# Editing a nanobody against a fungal CENP-V/GFA protein

The starting design is a 123-residue nanobody that rests mainly through its CDR3 loop on a CENP-V/GFA domain-containing protein from Sordariomycetes. All structures and outcomes here are computed predictions, untested by experiment.

Target sequence: MDARCQCGQIAFKTPLPKPLALYICHCSSCRRQASSAFGTSAIFPRFRLPNMDLLSVYARPTASGHTLYCYFCRNCGTRLIHATPSKDVVSVKGGCIEGLDWSKAVHIWTKSAMVPIPEGSETHSEDNTSSSFRSASTSTSSSAGSPEAHYRETQEMLDQPNDEPAPSSEADRAGGPVVGACELSG

Starting nanobody: EVKLVESGGGLVQPGGSLRLSCAASGGTSSYYAMGWYRQTPGKQRDLVADIEFIGSTYYGDSVKGRFTISRDNTKNTVYLQMNSLKPEDTAVYYCARSLGPLAGTSADSWPYWGQGTQVTVSS

Structure prediction before any mutation:
């Protein structure tokens, strides 16, 4: 898939013809990051960047102890990629990608939604709805080869974009805790 | 300011060995990839090897099996062990650092560079 920033100076192809998962996150952190009613996140396998000299990075701690690296265009400020040091997946910001099938997006943190959510969408509010949904669908419908089926949401990420950062946190090492979809998104 | 300081270059006989070191300091990022590129006069910088923070490695085809990249994350230092050196390995070797955890695809995609260290393989 083709992805680009607003000014066009950053352009790249995603490593797969479609994402492993597609999220719409309604949490307050994702709304601020996107300057929008919600954030968007297309999950892809980790890949090498062709235009790193045209990027800047914003690094922040997450509630799970990961360090999230947020790549944005140096010229126009478009947020493009979120990555952690140790995980095999990255988030490409969905608004930057041509041809995404938004009908398959999973809506998370819907308790904070600022806009109506289409009927029939897969949704997760906070832990009560997510707990029932995770127990039934995530466990039973997970494919063995789908890493995003194992992601977990954390409530604390939404209102605390700056957890007390630990520079070399154990979470950022190989085999650290699973990064949540909201964490990676926002 | 990000600073990269290479060391360990020099003159060596064919079949010999050298170990290059690159110490990184400065900047706001704590987790990054590091790599080695080499350049001969009039040519582009070619990938030798890179290594991610978690230890995942990548090698250029001409050096696979002869060169080993490693890193010490407590010292922010990357090492290149060069064995079975050939005259065609003669070049200036440059250390590179990524912006964040993702490595670059080519020389043009890395934002931070050292001044280089000369490696000469000759009788």

Numbering runs sequentially along each chain, without an antibody scheme. In CDR3, binder L102 nestles among target R46, L49, Y71, A83 and V90, while binder A103 and T105 pair backbones with target L49. In CDR2, binder D50 and E52 form salt bridges with target R48 and R46 respectively. CDR1 lies against target Y69.

Each candidate is built from and compared with the best design so far, called the template.

## E52S and S106D

Do E52S and S106D together help, hurt or make no difference?

Result: They help predicted binding greatly, and both enter the template.

Binder position 52 trades its salt bridge with target R46 for a glancing touch. Binder S106 had no stable contact, whereas D106 hydrogen-bonds to the target's N51 backbone, despite the like charge of target D53 nearby. Binder S109 gains bonds to the target's N51 and M52 backbone, though some packing elsewhere is lost. Better anchoring of CDR3 may explain the gain, but neither edit can be credited alone.

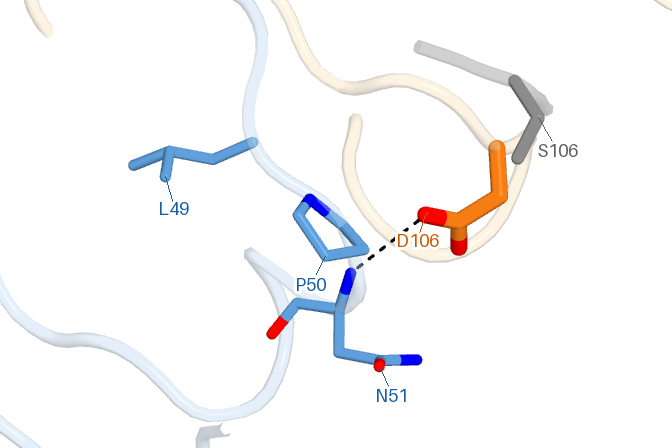
S106D beside target L49, P50 and N51, with the old side chain gray, the new one orange and target residues blue. These views use one predicted model apiece and draw its polar contacts as dashes; a bond that most other predictions lack is treated as absent in the text.

## D50N

Would D50N disrupt binding?

Result: Yes, predicted binding is severely disrupted.

Binder D50 packs against target R48 and forms a salt bridge with it. The candidate has no reliable placement on the target. Asparagine is similar in size but neutral, so the charge probably matters.

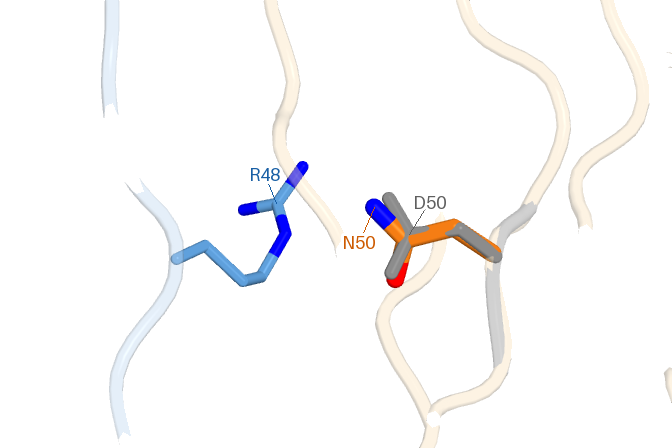
D50N beside target R48.

## T105N

Does T105N make the binder less sticky?

Result: Yes, it is predicted to be less sticky.

Binder N105 keeps threonine's contacts with target R48 and L49 and adds target P50. However, hydrogen bonds from binder D106 to target N51 and binder S109 to target M52 disappear, suggesting that asparagine shifts the loop.

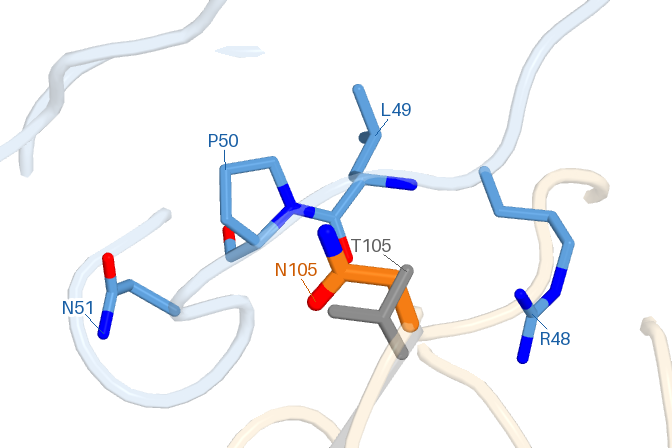
T105N with target R48, L49, P50 and N51.

## D106F

What does D106F do to binding?

Result: It sharply impairs predicted binding.

Phenylalanine's side chain cannot replace the hydrogen bond from binder D106 to the target's N51 backbone, and no convincing complex emerges. A bulky, oily ring seems ill suited to this polar spot.

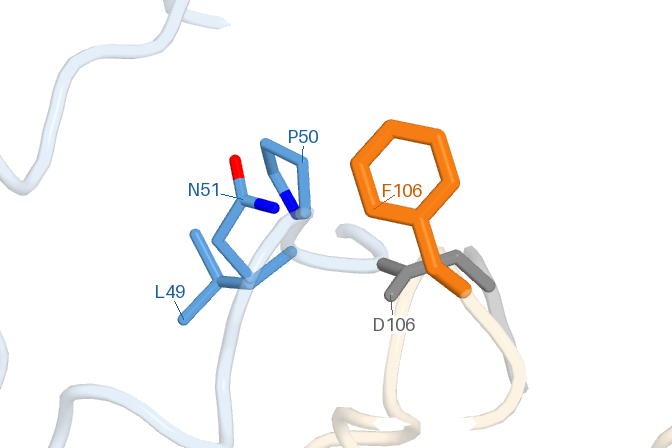
D106F near target L49, P50 and N51.

## Y31M

Put plainly, does Y31M help or harm?

Result: It harms predicted binding.

Binder Y31 lies against target P85, S168 and D172 and hydrogen-bonds to the target's S169 backbone. Methionine retains only the proline contact, probably because it lacks tyrosine's broad ring and hydroxyl.

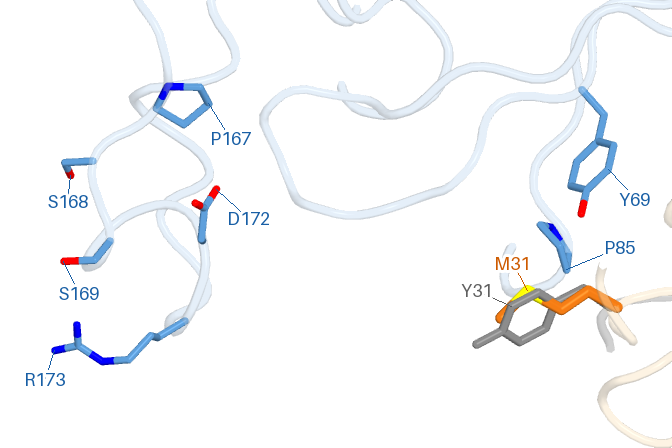
Y31M with target P85, S168, S169 and D172.

## Y58F and G100K

How do Y58F and G100K rate together: helpful, hurtful or neutral?

Result: They hurt predicted binding badly.

In the template, binder Y58 leans on target R48 and binder G100 grazes target Y69 and Y71. The candidate cannot be placed with confidence. Lysine may crowd a space that suits glycine, though the lost tyrosine hydroxyl could also contribute.

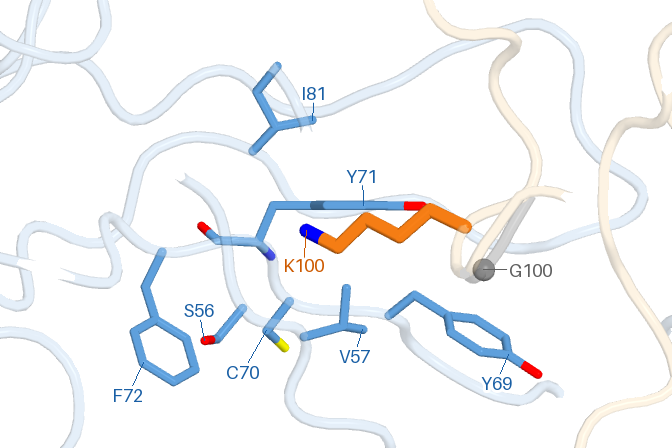
G100K among target S56, V57, Y69 and Y71.

## Y58D and T105S

Would Y58D with T105S disrupt binding?

Result: Yes, modelled binding weakens.

Binder D58 replaces ring packing on target R48 with a salt bridge. Binder S105 keeps the backbone bond to target L49 but, lacking threonine's methyl group, stops packing against it. Binder D106 and S109 also lose their bonds to target N51. Either edit could be responsible.

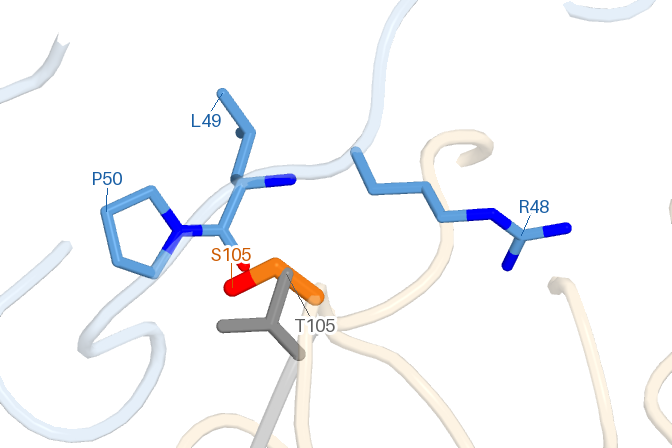
T105S beside target R48, L49 and P50.

## S109R

With S109R, does the binder become less sticky?

Result: Yes, it is expected to be far less sticky.

Binder S109 tucks against target M52 and hydrogen-bonds to the target's N51 and M52 backbone. Arginine is probably too long for such a close approach, and the candidate finds no dependable binding position.

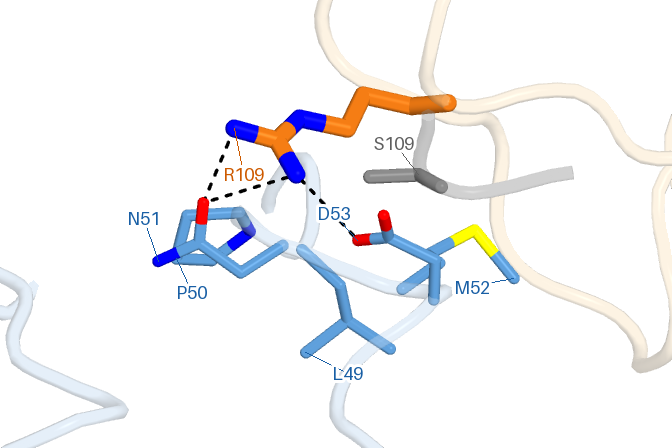
S109R with target P50, N51, M52 and D53.

## Y32D

How does Y32D affect binding?

Result: It enhances predicted binding and joins E52S and S106D in the template.

Neither tyrosine nor aspartate at binder position 32 holds a lasting target contact, so direct contacts do not explain the gain. The effect may be indirect: binder L99 now meets target S56, binder L102 meets target L49, and the binder's G104 backbone bonds to target R48.

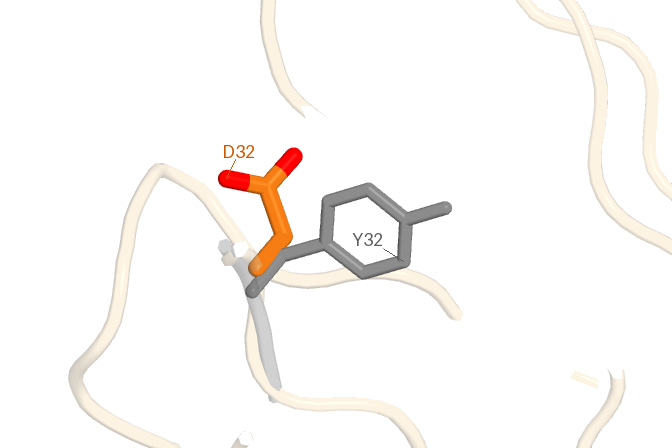
Y32D, with no target residue close enough to draw.

## A103Y

Does A103Y help or harm binding?

Result: It harms predicted binding severely.

Binder A103 makes a backbone-to-backbone hydrogen bond with target L49. With tyrosine, no trustworthy arrangement appears. Backbone pairing draws the chains close, probably leaving too little room for a ring.

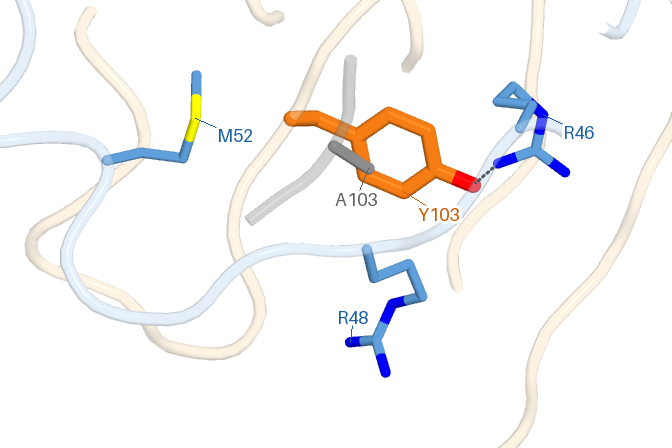
A103Y near target R46, R48 and M52.

## L102H

Is L102H helpful, hurtful or neutral?

Result: It hurts computed binding greatly.

Binder L102 sits among target R46, L49, Y71 and A83, with its backbone bonded to that tyrosine. Histidine leaves the binder without a clear placement, plausibly because its polar ring suits this largely hydrophobic pocket poorly.

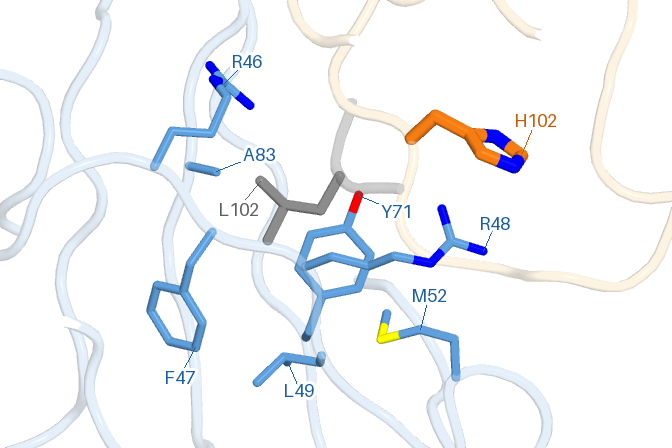
L102H among target R46, L49, Y71 and A83.

## L102F

Would L102F disrupt binding?

Result: Yes, the predicted disruption is large.

Phenylalanine is hydrophobic like leucine, yet it too yields no reliable complex. The pocket lined by target L49, Y71 and A83 appears to select for size and shape as well as oiliness.

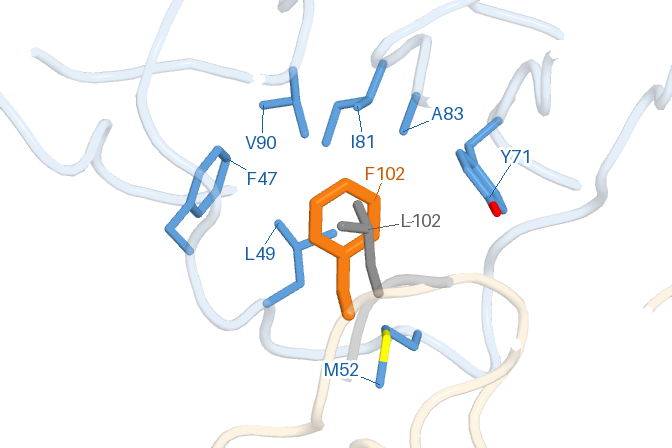
L102F among target L49, Y71, I81, A83 and V90.

## Y58D

Does Y58D alone make the binder less sticky?

Result: Yes, it is predicted to be less sticky.

Binder D58 again swaps packing for a salt bridge with target R48. Despite some new packing elsewhere, binder I54 leaves target D88, and binder D106 and S109 lose their bonds to target N51. That arginine already pairs with binder D50, so it may gain more from an aromatic neighbor than from another acid.

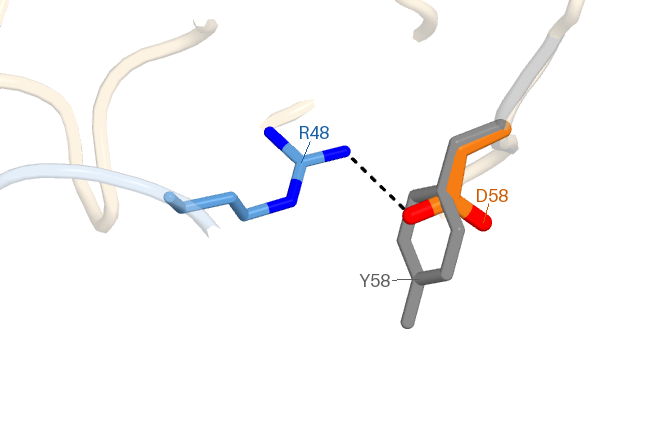
Y58D beside target R48.

## P101E

What does P101E do to binding?

Result: It strongly impairs modelled binding.

Binder P101 rests against target Y69 and P85, whereas the glutamate candidate has no well-defined position. The edit probably both loosens the loop and puts a charge where nonpolar packing is preferred.

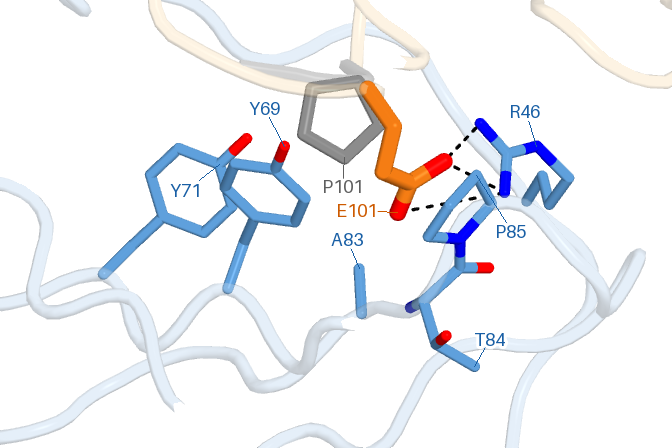
P101E with target R46, Y69, Y71 and P85.

## D108S

In plain terms, does D108S help or harm?

Result: It helps predicted binding and is carried into the template.

Binder position 108 only brushes target D53, before and after, so the contacts offer no clear explanation. Neutral serine may relieve repulsion between the aspartates, which can act without close contact.

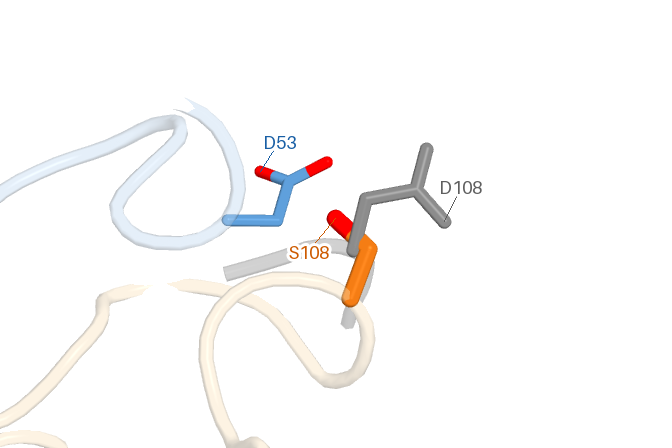
D108S near target D53.

## G100I and L102V

Do G100I and L102V together help, hurt or change nothing?

Result: They hurt predicted binding badly.

Binder G100 skims target Y69 and Y71, while binder L102 occupies the neighboring pocket. The candidate gives no credible placement. Isoleucine may crowd the loop, and the shorter valine may underfill the pocket, but their effects cannot be separated.

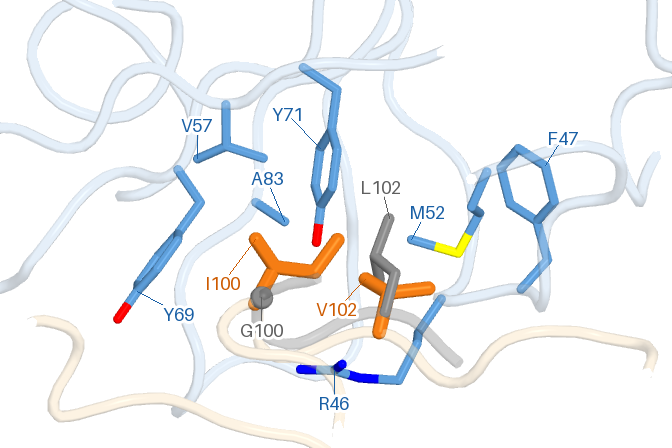
G100I and L102V among target R46, V57, Y69, Y71 and A83.

## The best design: Y32D, E52S, S106D and D108S

The candidate carrying these edits ranks highest, with a confidently modelled interface and far better predicted binding than the start.

Final nanobody: EVKLVESGGGLVQPGGSLRLSCAASGGTSSYDAMGWYRQTPGKQRDLVADISFIGSTYYGDSVKGRFTISRDNTKNTVYLQMNSLKPEDTAVYYCARSLGPLAGTDASSWPYWGQGTQVTVSS

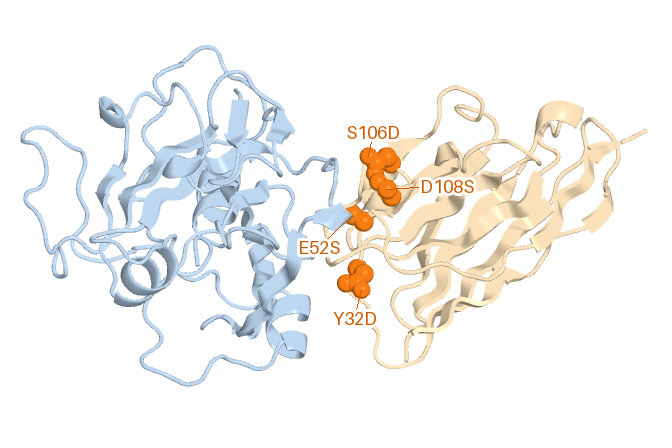
The whole final complex, with the target pale blue, the binder pale orange and side chains that differ from the start as orange spheres.

## What this target wants

The predictions favor a compact, closely fitted CDR3. Binder L102 occupies the pocket around target L49, Y71 and A83, where both histidine and phenylalanine fare much worse. Binder L99 and P101 supply nonpolar packing alongside. Small A103 and branched T105 suit the stretch that pairs with the target's L49 backbone, and small, polar S109 suits the backbone at target N51 and M52. Glycine remains the cautious choice at binder position 100, although its replacements appear only in paired edits.

Around that core, target R48 is best served by an acid at binder position 50 and tyrosine at 58. Tyrosine also beats methionine at binder position 31, beside target P85. At the binder's edges, the predictions favor aspartate at 32, serine at 108, and the combination of S52 with D106.

The changes to avoid are bulky side chains at binder positions 103, 106 and 109, glutamate in place of P101, removing the charge of D50, and trading the packing of Y58 for an extra salt bridge.